# Tuning a nanobody against Csm2

A glutamate sat in the middle of a helical patch on the CRISPR system Cms protein Csm2 from Peptoniphilus indolicus, flanked by tyrosines and small nonpolar residues. This patch was the site for a designed nanobody. Every structure and binding outcome here was predicted by computer, and none was measured.

Target: MISKLGYVDEAEKIIKNLSERKLLNTNQIRKILSKVSVIYEKAKRKTGNLTEQEKMDLQVLRAHLIYDSGRDEGVRRFVSEAKLVENIKEIGDSREKLLIFCGYMEALVAYHKYYLANKSN

Starting nanobody: EVQLVESGGGLVQAGGFLRLSCELRGSTVEGYGVAWFRQAPGKEREFVAGMSFNTFYAEFVKGRFTISRDNAKSTVYLQMSSLKPEDTAIYFCARLNSPFLSMDPSDYDYWGRGTQVTVSS

A model of the two together, with the target as the first chain:
Amino acid sequence: MISKLGYVDEAEKIIKNLSERKLLNTNQIRKILSKVSVIYEKAKRKTGNLTEQEKMDLQVLRAHLIYDSGRDEGVRRFVSEAKLVENIKEIGDSREKLLIFCGYMEALVAYHKYYLANKSN
Amino acid sequence: EVQLVESGGGLVQAGGFLRLSCELRGSTVEGYGVAWFRQAPGKEREFVAGMSFNTFYAEFVKGRFTISRDNAKSTVYLQMSSLKPEDTAIYFCARLNSPFLSMDPSDYDYWGRGTQVTVSS
Repeated sequence: MISKLGYVDEAEKIIKNLSERKLLNTNQIRKILSKVSVIYEKAKRKTGNLTEQEKMDLQVLRAHLIYDSGRDEGVRRFVSEAKLVENIKEIGDSREKLLIFCGYMEALVAYHKYYLANKSN
Repeated sequence: EVQLVESGGGLVQAGGFLRLSCELRGSTVEGYGVAWFRQAPGKEREFVAGMSFNTFYAEFVKGRFTISRDNAKSTVYLQMSSLKPEDTAIYFCARLNSPFLSMDPSDYDYWGRGTQVTVSS
């Protein structure tokens, strides 16, 4: 599960490991973050349990992660190592867990881009 | 028009401290990634610290610098302590058009003019 207090450090560890194994991919991961940012902006403006639309948006995101994983080894490793499908399932209707998931995704993508850029040298 | 104004730079002896400020005019801090970068002579601009709903620090400054914000004043701060001569650089504040932070300076949409920090040995 995503650690409320340690998920940034966990995200860095995951991405560093993927970088060391030469499994990073830049284009698909960036598109995932764009979708997450839209979800985050809507979610942060509300309180209480997730709305039906917010839950639907998470299922669409989950479907996109699974689809992209079938097409790209780097995305597959990223999704599986970060346990993204599992973590989305555990959100349920919890706004707090959704916001934590968004922060986890931010950290994963921030470190992904950082380590990918440094490897191009 | 969004404008970023840095202040607080100056000359300080090694081991000293400084507090940099970045005022965001025409923008909130809440809802955007805001980061500090630095550029020493002959070097590329490098990530120092940033915040969104997470905080991120470059490895070379962990434990010495603290980023914080005051949403009411639309201001982000960088508290610098245990300063070293290698911290000498122009420090830039930057903001993304995204709630998610990036460690890559090429992703930033708005930049301040920078503030000089000089650490004498």

Numbering runs sequentially along each chain, without an antibody scheme. The nanobody's CDR2 and CDR3 loops met around that glutamate, target E106. Each round changed the nanobody and was compared with the best design so far.

## Round 1: P99M

P99 in CDR3 rested against target Y40 and E41. With methionine there, computed binding went down. No reliable pose emerged, perhaps because proline's ring had helped shape the loop.

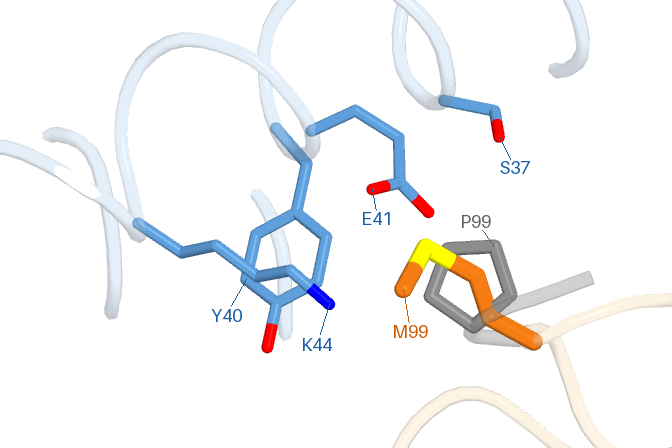
P99M near target S37, Y40, E41 and K44, with the old side chain gray, the new one orange and target residues blue. In every panel, a dashed line is a polar contact in that particular model; the text follows the consensus of the predictions, so the two can differ.

## Round 2: F100N+S102T

In CDR3, F100 lay against target L33, V36, S37, Y40 and E106, while S102 grazed target K113. Computed binding fell sharply, and the pose became uncertain. Polar asparagine probably suited that largely nonpolar surface poorly, though the two substitutions were not separated.

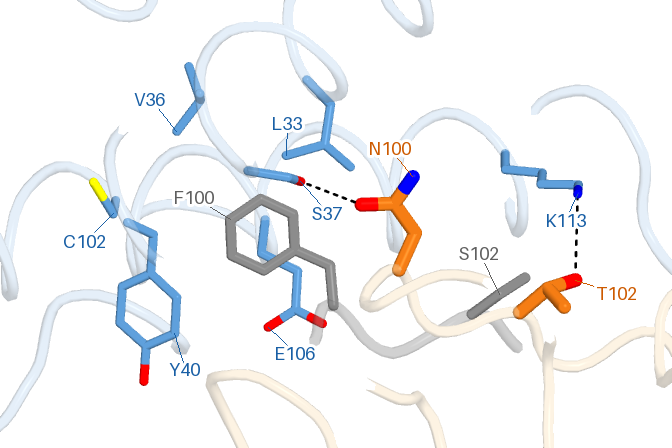
F100N+S102T with target L33, V36, S37, Y40, E106 and K113.

## Round 3: S52G

S52 in CDR2 hydrogen-bonded to target E106. Removing its side chain sent computed binding far up, and G52 was carried forward. Glycine scarcely reached E106, but the backbone at binder F53 and N54 now hydrogen-bonded to it. Serine's absence likely let the loop settle around the carboxylate.

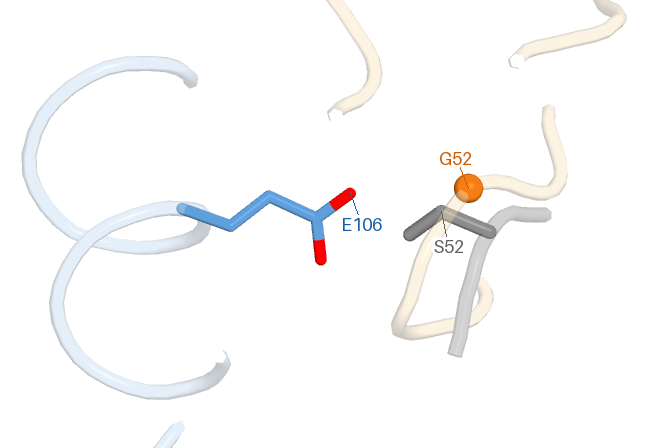
S52G beside target E106.

## Round 4: F100M

Binder F100 now touched target C102 as well as L33, V36, S37, Y40 and E106. Methionine brought a large drop in computed binding. It kept all of these neighbours except C102, which suggested that a flexible chain filled the space less well than a flat ring.

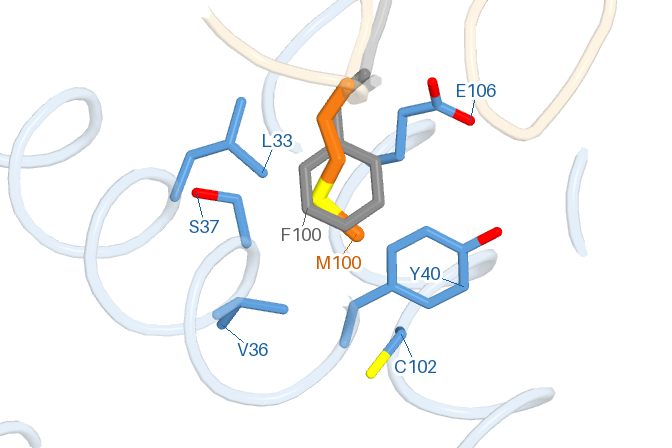
F100M among target L33, V36, S37, Y40, C102 and E106.

## Round 5: G33A+M103L

G33 in CDR1 had no lasting target contact, and M103 in CDR3 leaned on target Y111 and Y114. Computed binding went down. Binder A33 stayed clear of the target, while L103 kept Y114 but traded Y111 for A110. Either that trade or crowding within the nanobody could have been responsible.

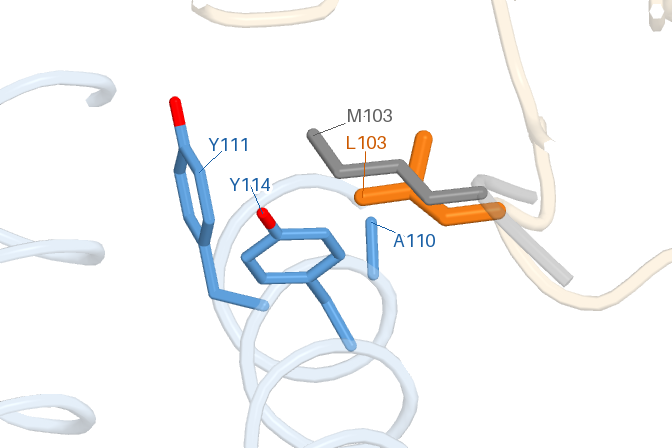
M103L near target A110, Y111 and Y114.

## Round 6: F56Y

F56 in CDR2 covered target V8, E106, A107, A110 and Y111. Computed binding held about level with tyrosine, and phenylalanine stayed. Y56 kept that packing and added hydrogen bonds to target E106 and the A107 backbone. These may only have repaid the cost of taking a hydroxyl out of water.

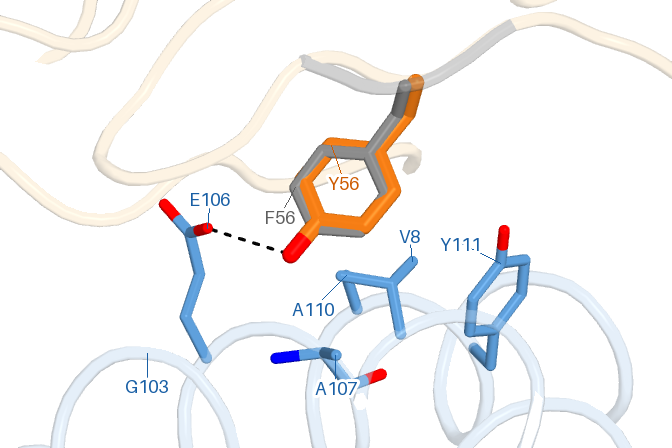
F56Y with target V8, E106, A107, A110 and Y111.

## Round 7: F56K

Lysine next replaced the same ring over target V8, E106, A107, A110 and Y111. Computed binding plunged, with no dependable pose. Although E106 offered an opposite charge, this mostly nonpolar patch appeared to prefer an aromatic ring.

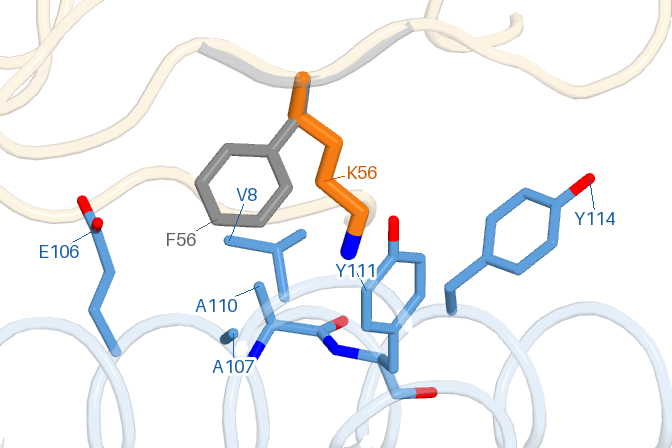
F56K laid onto the earlier pose, near target V8, E106, A107, A110 and Y111.

## Round 8: F53W

F53 in CDR2 nestled against target Y40, L99 and G103, its backbone bonded to E106. Tryptophan took computed binding far down. It touched the same residues, so the contacts did not explain the loss, although its larger ring may have strained the fit.

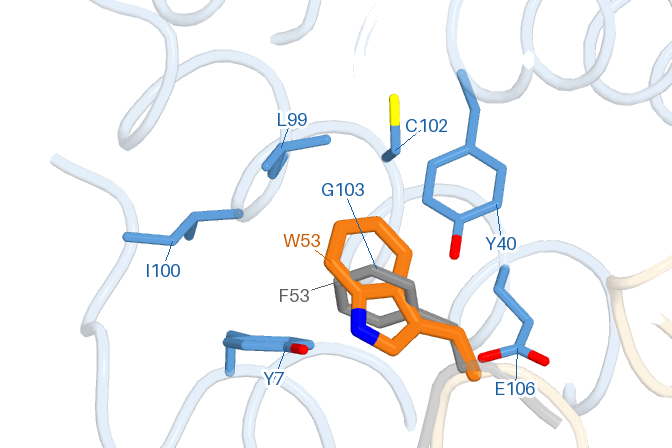
F53W with target Y40, L99, G103 and E106.

## Round 9: G31T+D107K

G31 in CDR1 brushed target K44, and D107 in CDR3 formed a salt bridge with target K113. Computed binding dropped steeply, and the nanobody could not be placed reliably. Repulsion between the new lysine and K113 was plausible, but the threonine may also have contributed.

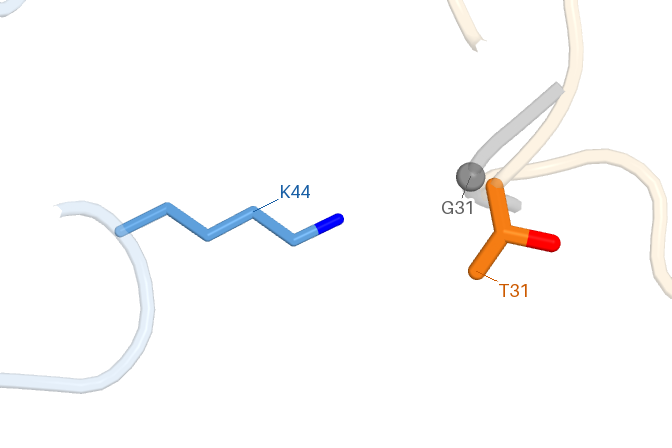
G31T laid onto the earlier pose, beside target K44.

## Round 10: L101A+M103F

In CDR3, L101 bonded to target E106 through its backbone, and M103 contacted target Y111 and Y114. Computed binding went up, and both substitutions were kept. A101 preserved the backbone bond, F103 added target A110 to the two tyrosines, and binder P99 gained target S37. Phenylalanine plausibly suited its aromatic neighbours, but this round could not divide the credit.

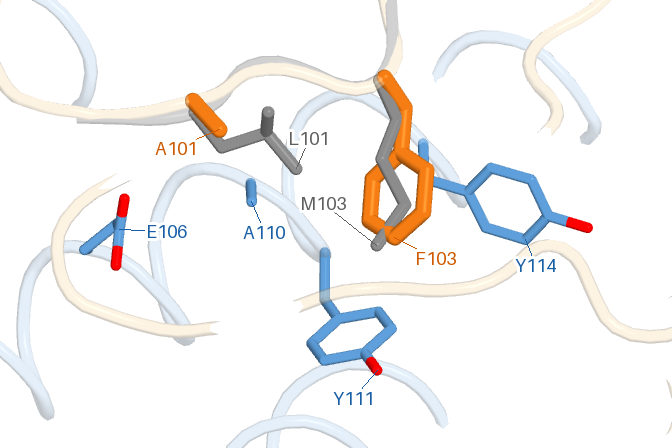
L101A+M103F with target E106, A110, Y111 and Y114.

## Round 11: A101L

This substitution restored leucine where binder A101 made its backbone bond to target E106. Down went computed binding, so alanine stayed. The bond survived, and binder F56 gained target V8, but binder P99 lost target E41. Alanine therefore helped in its own right alongside F103, perhaps by giving the loop room to settle.

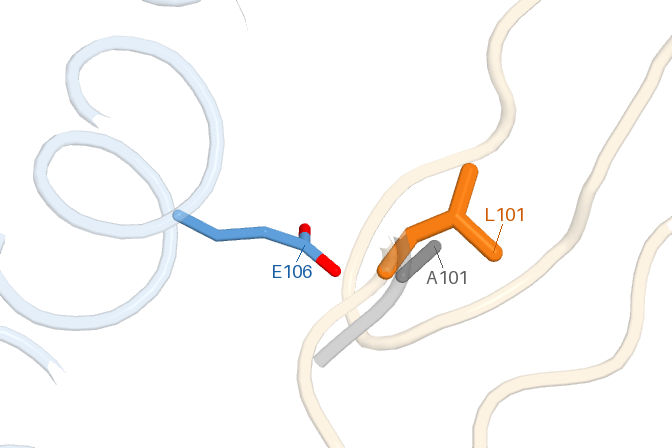
A101L beside target E106.

## Round 12: F53S+D107N

Binder F53 touched target Y40, L99 and G103 and bonded to E106 through its backbone, while binder D107 paired with target R30 and K113. The result was a large fall in computed binding and no convincing pose. Nonpolar surface and a negative charge had been removed together, and either could have mattered.

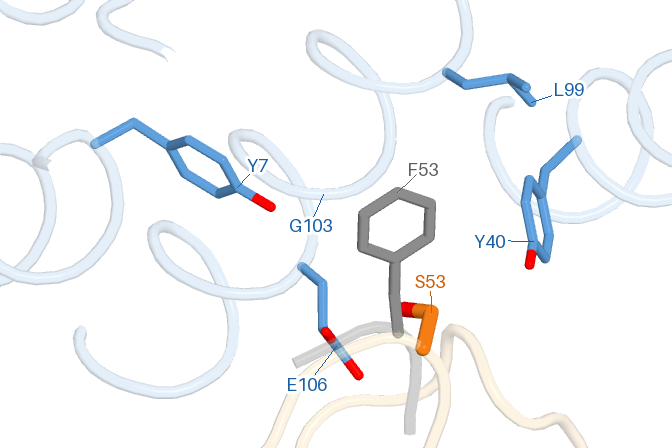
F53S laid onto the earlier pose, near target Y40, L99, G103 and E106.

## Round 13: F56P+F103L

Binder F56 lay on target E106, A107, A110 and Y111, and binder F103 on A110, Y111 and Y114. Computed binding went down sharply, leaving the pose unresolved. Losing both rings probably uncovered much of this helix face, and proline may also have distorted CDR2.

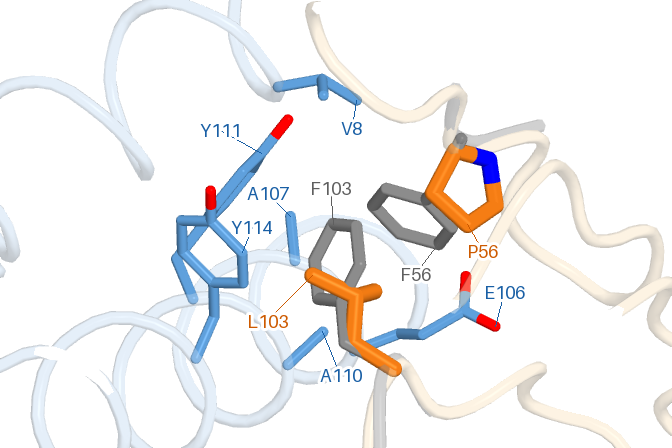
F56P+F103L laid onto the earlier pose, with target E106, A107, A110, Y111 and Y114.

## Round 14: N54Y

N54 in CDR2 hydrogen-bonded to target Y7, E106 and the G103 backbone, and sat against Y7 and V8. Tyrosine lowered computed binding greatly. No trustworthy pose remained, likely because the bulky ring could not reproduce the small amide's bonding network.

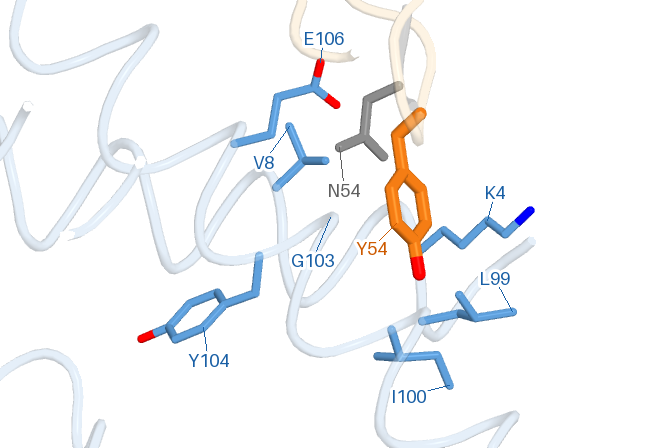
N54Y near target K4, V8, G103 and E106.

## Round 15: P99M+D107S

Binder P99 touched target S37, Y40 and E41, and binder D107 formed salt bridges with target R30 and K113. Computed binding sank a long way. M99 retained only Y40, S107 made just a hydrogen bond to K113, and binder F100 lost target V36 and Y40. CDR3 seemed to have loosened, though the blame could not be apportioned.

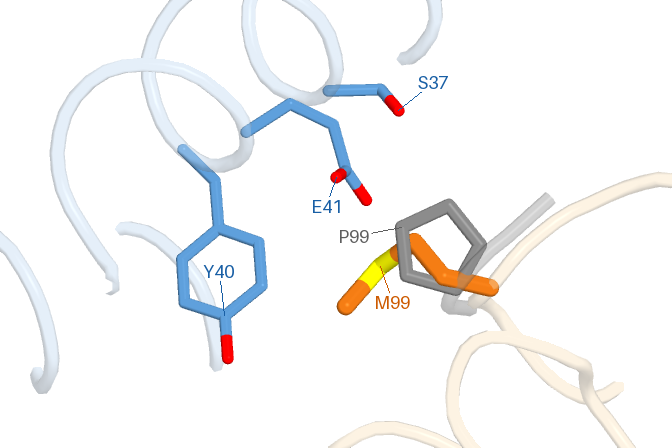
P99M with target S37, Y40 and E41.

## Round 16: N54W+P99Y

Binder N54 linked target Y7, G103 and E106, while binder P99 met target S37, Y40 and E41. With large aromatics at both positions, computed binding fell heavily and no pose was credible. Disruption of the asparagine's network would fit round 14, but the lost proline was also a candidate.

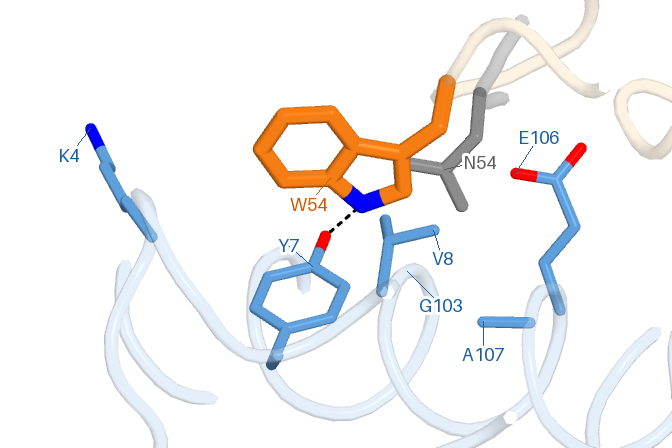
N54W near target Y7, V8, G103 and E106.

## Round 17: F53V+L96A

Binder F53 sat against target Y40, L99 and G103, with a backbone bond to E106, whereas L96 in CDR3 made no persistent target contact. Computed binding rose, and both substitutions were carried forward. V53 gave up target L99, packed against E106 and kept the backbone bond, while A96 stayed off the target. Smaller side chains may have eased the fit, but neither was tested alone.

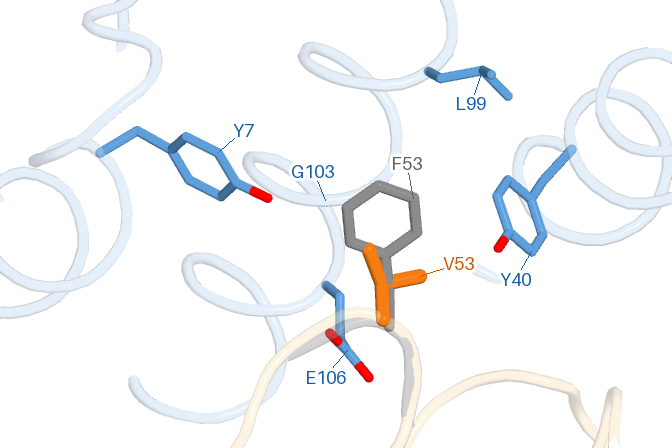
F53V with target Y40, L99, G103 and E106.

## Round 18: P99Y+A101N

Binder P99 contacted target S37, Y40 and E41, and the backbone of binder A101 bonded to target E106. Computed binding went far down. Y99 lost S37, N101 kept the backbone bond, and binder F56 lost target A110. One or both larger side chains may have shifted the loops.

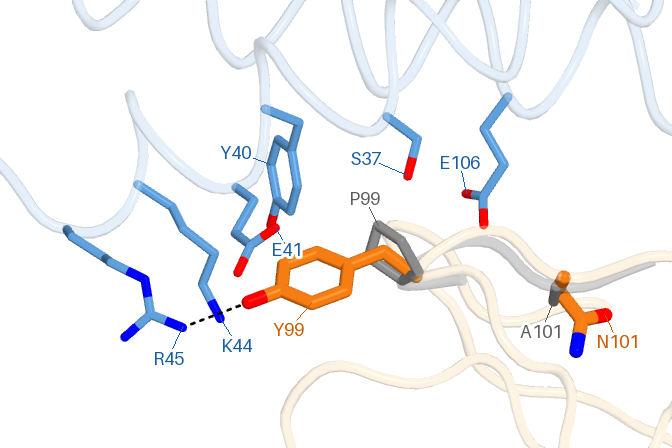
P99Y+A101N near target S37, Y40, E41 and E106.

## What the predictions favor

The best design came from round 17 and carried S52G+F53V+L96A+L101A+M103F. Its modelled interface was confident and its computed binding far above the start's, although binder E59 lay near the like-charged target E12.

Final nanobody: EVQLVESGGGLVQAGGFLRLSCELRGSTVEGYGVAWFRQAPGKEREFVAGMGVNTFYAEFVKGRFTISRDNAKSTVYLQMSSLKPEDTAIYFCARANSPFASFDPSDYDYWGRGTQVTVSS

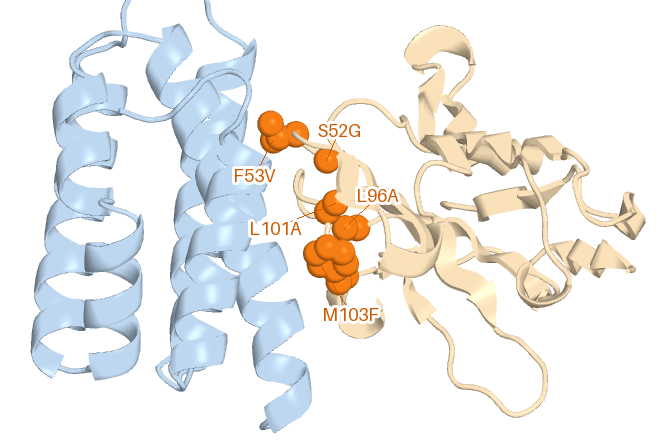
The final complex, with the target pale blue, the nanobody pale orange and the side chains that differ from the start as orange spheres.

The predictions favored surrounding target E106 with backbone hydrogen bonds from binder positions 53, 54 and 101. Glycine at 52 and alanine at 101 appeared to make room, and asparagine at 54 tied in target Y7 and G103. At binder 53, compact nonpolar valine did well in company with A96.

Around this centre, they favored binder F100 against target L33, V36 and Y40, and phenylalanine or tyrosine at binder 56 over target A107, A110 and Y111. Binder F103 suited the Y111 and Y114 surface, though its separate benefit was not established. Binder P99 was best retained, and acidic binder D104 and D107 paired with target K113.

The predictions argued against extra bulk at binder 53, 54 and 101, methionine at 99 or 100, and lysine at 56. Every variant lacking binder D107 also did far worse, though each carried a second substitution.